An exposed edge of a β-sheet offers a binder backbone hydrogen bonds, but when that edge is flanked by arginines, lysines and glutamates, the binder must also fit among charged groups that are already well served by water. This is the problem posed by a site on the target, a bacterial protein annotated as succinate dehydrogenase. All structures and outcomes described here are computed predictions, plausible but untested by experiment.

Target sequence: MTSRARRKNVVPLRIAGRQIERGRTYDLHLDYSQSYTGISISVPVRVVAAEKPGPVVFLCATVHGDELNGIGIIRRVLFDRPLKLQRGTVIAVPVVNVLGLESHTRYLPDRRDLNRCFPGSPKGSLSSRLAHLIFDEVVRHCDYALDFHTAAVRRTNYPNIRADLDHPVARRMAHAFGCELIVHSKGAEGSLRREAVERGIPAIVLEAGEVWKIEPGVVEIGARGAVNVLKHLGMLTGRIEKPRHQLEVRKSVWVRAERGGILKFHALPGDLVRAGQCLATNVTIFGEVQNQLEAPADGIVLGMTTMPAVKPGEPVFHIALTTQSHARMKRRISGRSQARLHRKVQAELATSITLSSRS

Starting minibinder: GLEYTLNLKGKDPDDPKLKKYLKEFEKEFKKFKKEFEKAYKKYSDKEDAEEELSKLAKKFFEKLEKLRDKYGVENSSVTVYDVYELD

Computed backbone of the complex, before any changes:
């Protein structure tokens, strides 16, 4: 147990002005008022405190207002049925960016990306003040954090964990979560994950699916993953359920369109690809083939555009590079213990992607 | 950093026009790579830089199209990709 976790257990936990007693569940609100504009914002929070003391874990979603999968994940973990914690506390904020959710956008009304404003300031832009409210009232009291994201507009991601893999605790959390793909990243300055880690609060991010949807397969992966992390931390009993093979990714590529045109896609998120494999065919509006987009190396499709109409230079495929050959990777995944879940997720992500026959 | 692969399917490697094309391509790609990396450094995350990076890439590919026309290598293609060592 870290010295930070031990200190938290000695000092009473207060959230939204309420002292949190063991063995209770609270539905609270963080009041956010920009006093000189008259805007009043309320951020819903659930706190689940076990009878026994232990780690304090933060779960949050919708830091970007259009990224909704995490709402479904947190609902599955804490609301659809009681979470039976053995020890410690879970603090959940299903919707951090309440104003962004209402407008169905990534940003707050001040046009800022909230996930570049942490830890925020009590005096500043609307985004900076909201970041401060969340960080000061919740995050700084936590021992660990999980943050649920999707891809940005016009993109989708195969479920992957973003974590600083040079941080031993974050790396163990990322593996315990149980995504097949674990992508090394220190995180952007001002992001919740990076600012938490730099302040001694290990944090990981799930990146899964696309905006404006709650995708059942992503929800299943995310909820299982959150439960796995709680088990890893000794807060729940039972075995961690994770894929047979997990890949740490320290190198990736974005393949860009060479020409403007309409793409016929030949690959999906989560597909294993080999160097030279055709990923998409670019055609004119009249249907004439212009060129093909090819995988530059062996890898796995981490994410891709869902917008088939492209301009020259636009990023199309995000490929996680492996240190292992295509043949070796194919053997590792051929007997996959989670083939049903993989197919379910891939089918859901494909609903925004029109596949064309290959070669 | 930026990398590329070229598909010169069926081209004679000793063709003087092809050699001139490749020389100018490499020159233009070096300029593009330098500008791309400079623009990327302005941001702590690639996602924040993407609008500027896409503009640079578009400019490069438009120059490339003119070079292909100039040297008669319209059948060639290039795949450009951003290779990231994740840290």
């Amino acid at each position: 147990m870290t010295s930070r976790a031990r200190r938290k257990n000695v000092v009473p936990l207060r959230i939204a002005g309420r002292q949190i007693e063991r063995g209770r569940t609270y539905d609270l609100h963080l009041d956010y008022s920009q006093s000189y504009t008259g805007i009043s914002i309320s951020v819903p929070v659930r706190v689940v405190a076990a009878e026994k003391p232990g780690p304090v874990v933060f779960l949050c979603a919708t830091v970007h207002g259009d990224e909704l999968n995490g709402i479904g994940i947190i609902r599955r973990v804490l609301f659809d049925r009681p979470l039976k914690l053995q020890r410690g506390t879970v603090i959940a904020v299903p919707v951090v960016n309440v104003l962004g959710l209402e407008s169905h956008t990534r940003y707050l009304p001040d046009r800022r990306d909230l996930n570049r404003c942490f830890p925020g300031s009590p005096k500043g832009s609307l985004s900076s003040r909201l970041a401060h409210l969340i960080f000061d009232e919740v995050v700084r009291h936590c021992d660990y954090a999980l943050d649920f994201h999707t891809a940005a507009v016009r993109r989708t991601n195969y479920p992957n964990i973003r974590a600083d893999l040079d941080h031993p605790v974050a790396r163990r959390m990322a593996h315990a979560f149980g995504c097949e793909l674990i992508v090394h990243s220190k995180g952007a300055e001002g992001s919740l994950r990076r600012e938490a880690v730099e302040r001694g609060i290990p944090a990981i991010v799930l990146e899964a699916g696309e905006v404006w949807k709650i995708e059942p397969g992503v929800v299943e992966i995310g909820a299982r993953g959150a439960v796995n992390v709680l088990k890893h931390l000794g807060m729940l009993t039972g075995r961690i359920e994770k894929p047979r093979h997990q890949l740490e990714v320290r190198k990736s590529v974005w393949v860009r369109a060479e020409r403007g045109g309409i793409l016929k896609f030949h690959a999906l998120p989560g597909d294993l690809v080999r160097a030279g494999q055709c990923l998409a065919t670019n055609v004119t509006i009249f249907g004439e083939v212009q060129n093909q987009l090819e995988a530059p190396a062996d890898g796995i499709v981490l994410g891709m555009t869902t917008m088939p109409a492209v301009k020259p230079g636009e990023p199309v495929f995000h490929i996680a590079l492996t240190t292992q050959s295509h043949a070796r990777m194919k053997r590792r995944i051929s007997g996959r213990s989670q083939a049903r879940l993989h197919r379910k997720v891939q089918a859901e992500l494909a609903t925004s992607i029109t596949l064309s026959s290959r070669s | 950093g930026l990398e590329y692969t070229l598909n010169l399917k069926g081209k004679d490697p000793d063709d003087p026009k092809l050699k001139k094309y490749l020389k100018e391509f490499e020159k233009e790609f070096k300029k593009f790579k330098k500008e791309f990396e400079k623009a990327y450094k302005k941001y702590s995350d690639k996602e924040d830089a993407e609008e500027e990076l896409s503009k640079l890439a578009k400019k490069f590919f438009e120059k490339l199209e003119k070079l292909r026309d100039k040297y008669g290598v319209e059948n060639s293609s290039v795949t450009v990709y951003d290779v990231y060592e994740l840290d």

The binder's second strand pairs with the target edge, joining Val80, Asp82 and Tyr84 to the backbone of target Arg256, Trp254 and Ser252, while its second helix lies alongside. Every residue named with a number above 87 belongs to the target. Each variant carries one mutation and is compared with the working design, the best sequence up to that point.

Binder Tyr81, in the pairing strand, rests against target Pro296. What does Y81V do?

It is predicted to impair binding. Valine still reaches Pro296, but binder Asp45 and Val78 lose their packing against target Ala188 and Glu258. The larger ring may help seat the binder as a whole.

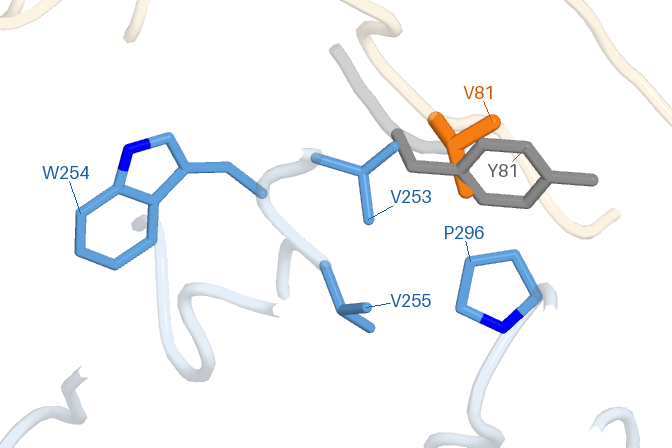
Y81V with target Val253, Trp254, Val255 and Pro296, showing the old side chain in gray, the new one in orange and target residues in blue. Here and below, any dashes link polar atoms that lie close in one sampled model; the discussion ignores those that don't recur across predictions.

Ser44, in a binder loop, touches target Glu189. How does S44A fare?

The predicted effect is negative. Alanine makes no lasting contact, and the salt bridges from binder Asp48 to Arg116 and Glu65 to Arg259 disappear. The serine hydroxyl probably suits this polar patch better than a bare methyl group.

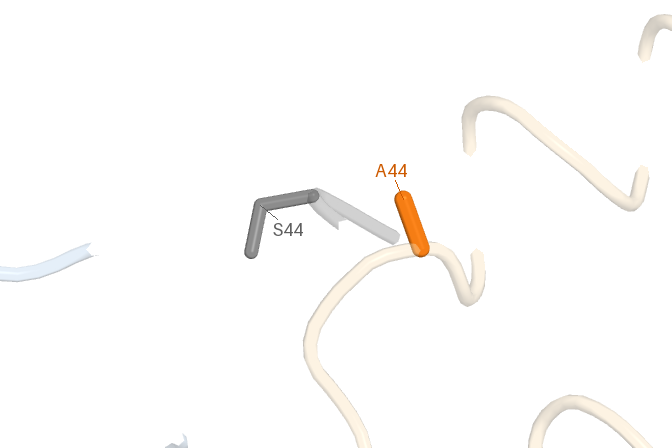
S44A, with the old binder overlaid on the new pose and no target residue near enough to draw.

Near the binder's C-terminus, Leu86 lies against target His184, Val249, Arg250 and Lys251 and bonds to the Arg250 backbone. What follows from L86Y?

This mutation is expected to enhance affinity, and it enters the working design. Tyrosine keeps the backbone bond, exchanges Val249 for Val183 and adds a hydrogen bond to Ser252, although binder Glu65 loses its bridge to Arg259. A ring with a polar tip likely helps by packing and bonding at once.

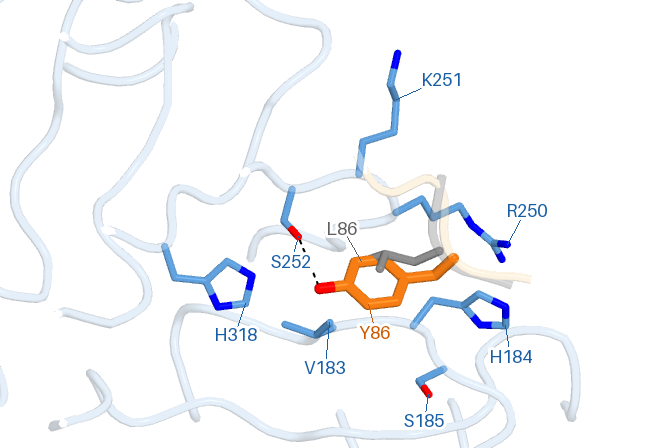
L86Y among target Val183, His184, Arg250, Lys251 and Ser252.

Binder Tyr84 pairs with the backbone of target Ser252 and leans on Trp254. What is the effect of Y84L?

Predicted binding is about the same, so the mutation is not adopted. Leucine preserves the backbone pairing but loses Trp254, while the bridge from binder Glu65 to Arg259 returns. These changes may offset each other.

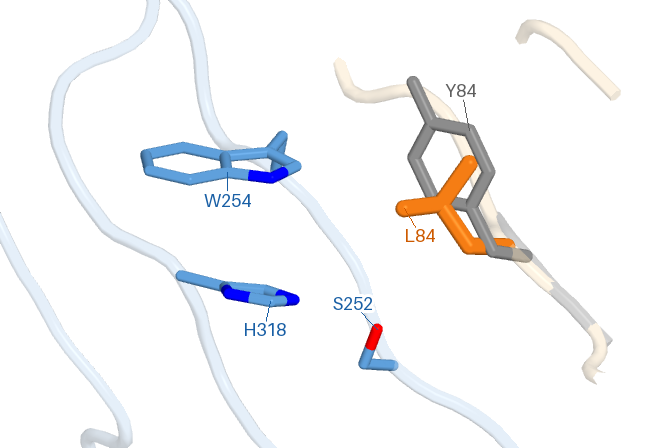
Y84L beside target Ser252, Trp254 and His318.

Next along the strand, binder Glu85 lies against target Lys251 and forms a salt bridge with it. What happens when E85D shortens the side chain?

Little change in affinity is expected, and Glu85 stays. Aspartate touches Lys251 without the salt bridge, and binder Glu65 again regains Arg259. The lost ion pair may be worth little, as is common where water competes for the charges.

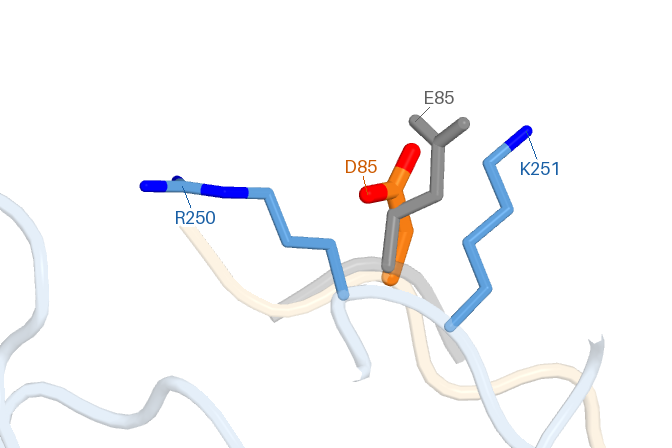
E85D beside target Arg250 and Lys251.

Binder loop residue Asp45 contacts target Ala188. What comes of removing its charge with D45N?

The predicted effect is neutral, leaving the working design unchanged. Asparagine only grazes Arg116 and Ala188, and binder Ser44, Asp82 and Tyr84 lose contacts with Glu189, Arg256 and Trp254, respectively. The contacts do not explain why these losses are tolerated.

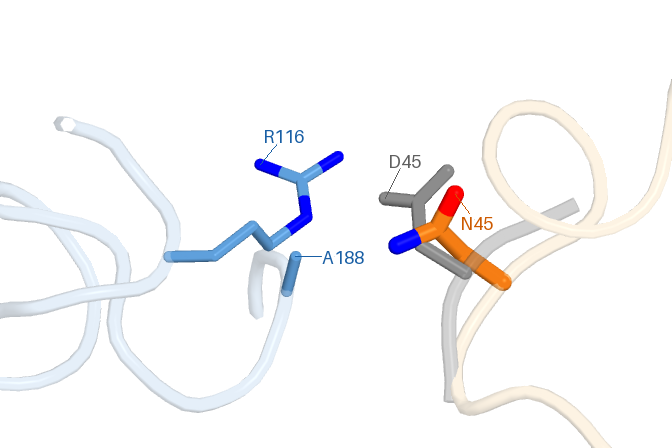
D45N near target Arg116 and Ala188.

Lys46, at the start of the binder's second helix, has no stable target contact in the working design. How does K46Y compare?

It brings a predicted gain and is carried forward with L86Y. Tyrosine settles against target Trp254 and hydrogen-bonds to Arg256, though binder Ser44 loses Glu189 and Asp82 loses its bridge to Arg256. The likely benefit is that a positive charge near an arginine gives way to a side chain suited to both the tryptophan and the arginine.

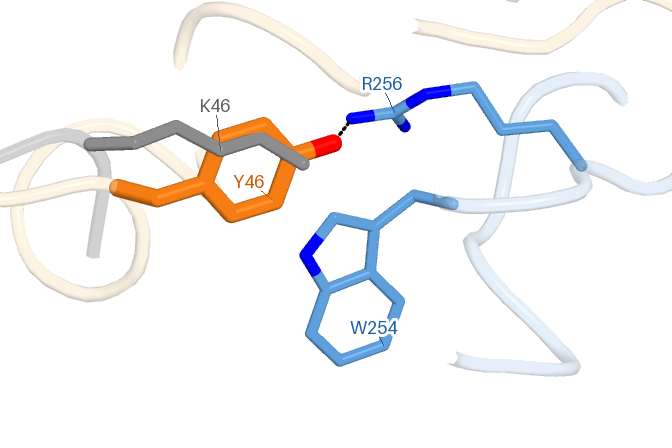
K46Y with target Trp254 and Arg256.

With Tyr46 in place, binder Glu85 touches target Lys251 without a salt bridge. What does E85D do in this setting?

Here it is expected to reduce affinity. Aspartate still touches Lys251, and binder Ser44 and Asp48 gain packing, but Asp87 loses a backbone hydrogen bond with target His184. Since the same mutation is neutral in the earlier setting, its cost may depend on how the binder's tail sits.

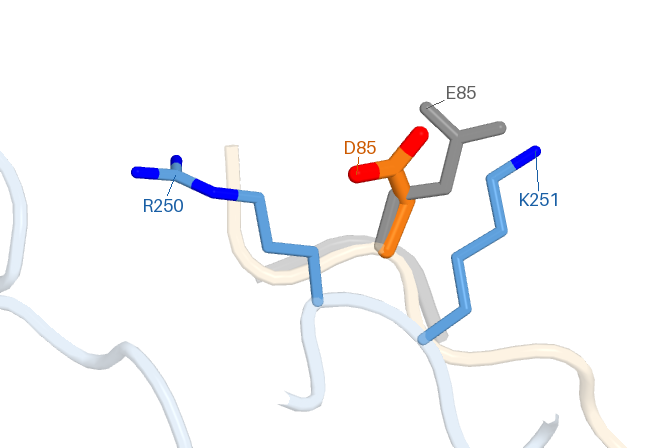
E85D in the Tyr46 design, with target Arg250 and Lys251.

Phe61, on the binder's second helix, sits against target Glu258 and Gly313. What results from adding a hydroxyl through F61Y?

The result is a predicted loss. The ring keeps both neighbors and binder Asn75 gains a hydrogen bond to Arg259, but the backbone bonds from Val78 to Glu258 and Val80 to Arg256 are lost. Making room for the hydroxyl may loosen this end of the strand.

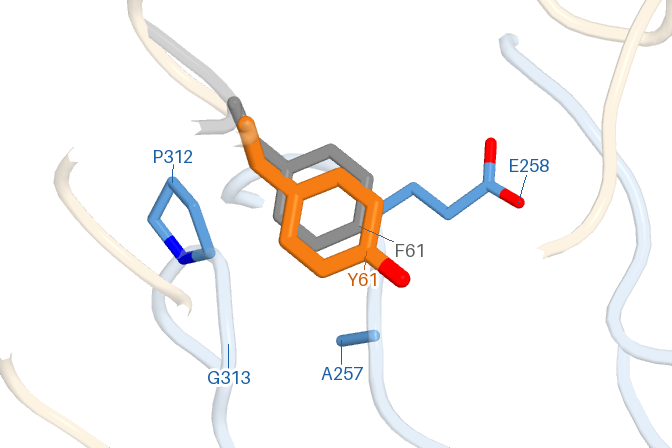
F61Y among target Ala257, Glu258, Pro312 and Gly313.

Binder Tyr46 contacts target Trp254 and hydrogen-bonds to Arg256. How does the interface respond to Y46L?

A large loss of affinity is predicted. Leucine scarcely reaches Trp254, and its side chain cannot bond to Arg256. With both lysine and leucine faring worse than tyrosine, the position appears to reward the ring, its hydroxyl or both, though these variants cannot separate the two.

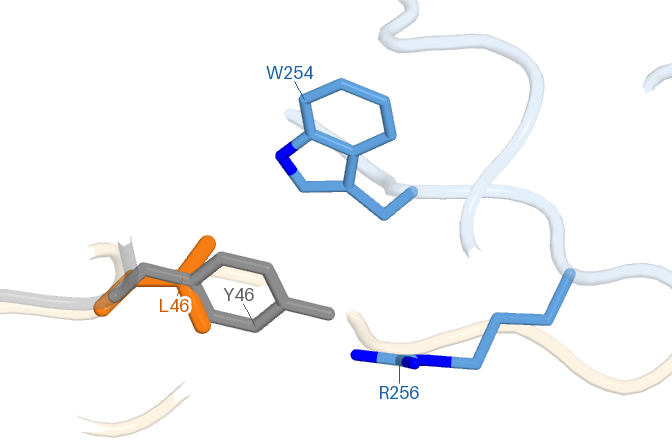
Y46L with target Trp254 and Arg256.

In mid-strand, binder Asp82 pairs with the backbone of target Trp254. What does lengthening it through D82E do?

This variant is predicted to impair binding. Glutamate keeps the pairing and forms a salt bridge with Arg256, but binder Glu50 loses its own bridge to that arginine, Asp48 loses its bridge to Arg116, and Tyr46 comes off Trp254. Despite some new packing elsewhere, the longer acid seems to displace more useful interactions than it adds.

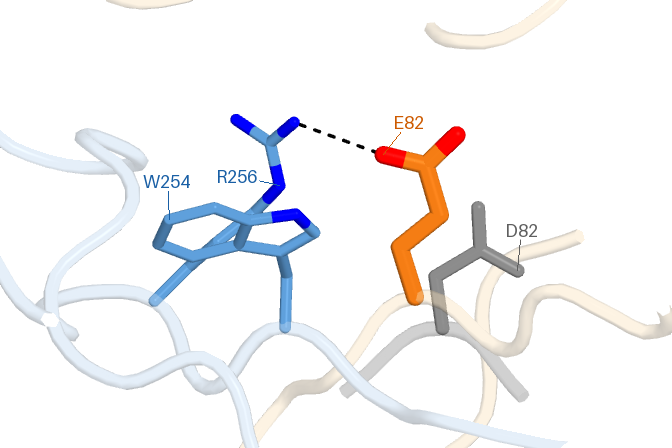
D82E beside target Trp254 and Arg256.

The binder's terminal Asp87 touches target Lys186 and has a backbone hydrogen bond with His184. How does D87V fare?

Its predicted effect is negative, even though valine retains the His184 bond and adds a backbone bond with Lys186. An acidic side chain may simply suit a chain end beside a lysine better than a hydrophobic one.

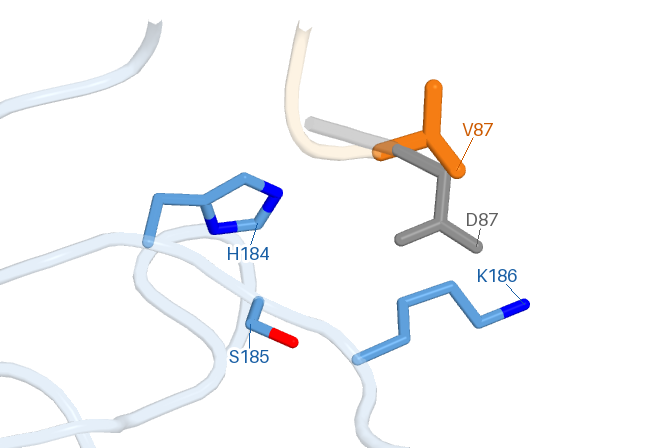
D87V near target His184, Ser185 and Lys186.

At the other end of the strand, binder Val78 meets target Glu258 through packing and a backbone hydrogen bond. What follows from V78N?

Affinity is expected to stay roughly level, so valine is retained. Asparagine touches Glu258 and Leu293 and bonds to the backbones of Gln292 and Glu294. Binder Ser76 and Ser77 also gain contacts there, while Val80 loses its pairing with Arg256. The strand apparently trades one attachment for another of similar worth.

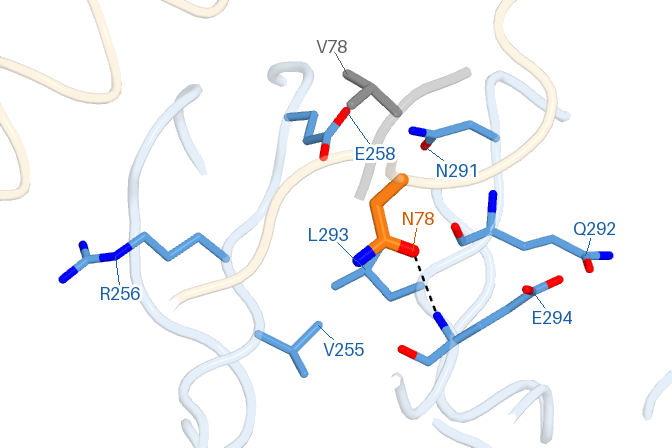
V78N with target Arg256, Glu258, Gln292, Leu293 and Glu294.

In the working design, binder Tyr84 now has only its backbone pairing with target Ser252. What does Y84L do here?

It is predicted to improve binding and joins the working design. Leucine keeps the pairing, and binder Ser44, Asp48 and Ala57 gain packing against Glu189, Arg116 and Arg256. Meanwhile, binder Glu50 lets go of Arg256 and Pro315, and Val83 leaves Val253. With Tyr46 covering Trp254, removing the ring at position 84 no longer sacrifices that contact, which may explain why a previously neutral mutation now helps.

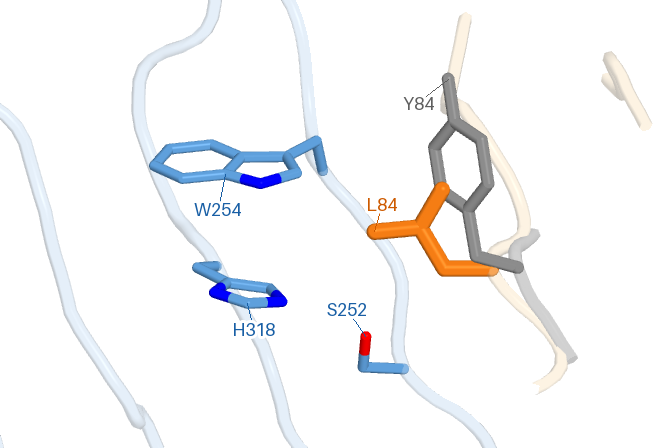
Y84L in the Tyr46 design, with target Ser252, Trp254 and His318.

The adjacent binder residue, Val83, rests on target Lys251. What is the effect of one more carbon, through V83I?

The mutation is expected to reduce affinity. Isoleucine contacts Val253 instead of Lys251, and binder Ala57 loses Arg256, although Asp87 gains a backbone bond with His184. The extra bulk may shift the way the binder sits.

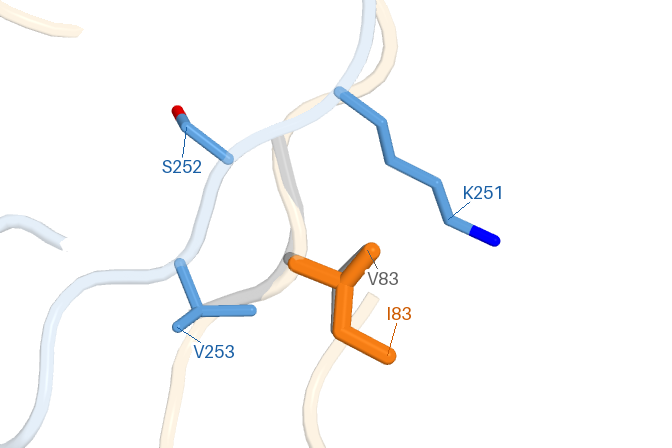
V83I beside target Lys251, Ser252 and Val253.

Leu6, in the binder's first strand, makes no persistent contact with the target. What happens with L6E?

A loss in binding is predicted. Glutamate does not engage the target either, yet binder Ala57 and Phe61 lose Arg256 and Pro312, while Glu50 gains Pro315. The effect is presumably indirect, perhaps because a charge disturbs the binder's own hydrophobic packing.

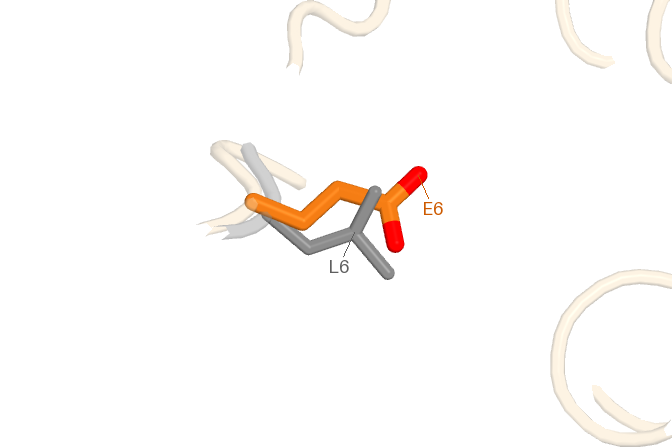
L6E, with no target residue close enough to show.

The best design overall combines K46Y, Y84L and L86Y. It has a confidently modelled interface and a large predicted gain in binding over the start.

Final sequence: GLEYTLNLKGKDPDDPKLKKYLKEFEKEFKKFKKEFEKAYKKYSDYEDAEEELSKLAKKFFEKLEKLRDKYGVENSSVTVYDVLEYD

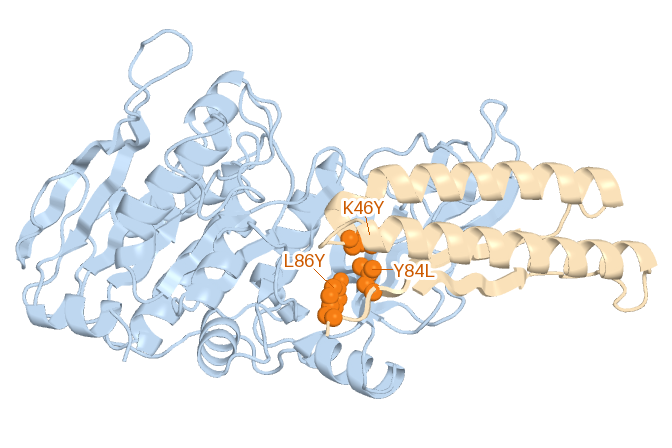
The final complex, with the target in pale blue, the binder in pale orange and the side chains changed by K46Y, Y84L and L86Y as orange spheres.

Against this target, the predictions favor a binder whose backbone at positions 80, 82, 84 and 86 pairs with the target edge from Arg256 to Arg250. Around that pairing, they favor side chains that can both pack and hydrogen-bond: tyrosine at binder position 46, facing Trp254 and Arg256, and tyrosine at 86, beside His184. Once Tyr46 is present, leucine is preferred at 84. Binder Phe61, Tyr81 and Val83 supply further packing, Ser44 offers a small polar group beside Glu189, and acids at 45, 47, 48 and 50 meet target Arg106, Arg116 and Arg155.

The predictions disfavor leucine at binder position 46 most strongly. They also argue against added bulk at 61, 82 or 83, smaller side chains at 44, 81 or (with Tyr46 present) 85, a hydrophobic replacement for Asp87, and an acid in place of Leu6. A new salt bridge or hydrogen bond does not by itself ensure a predicted gain, and it has to be weighed against what the rest of the interface gives up.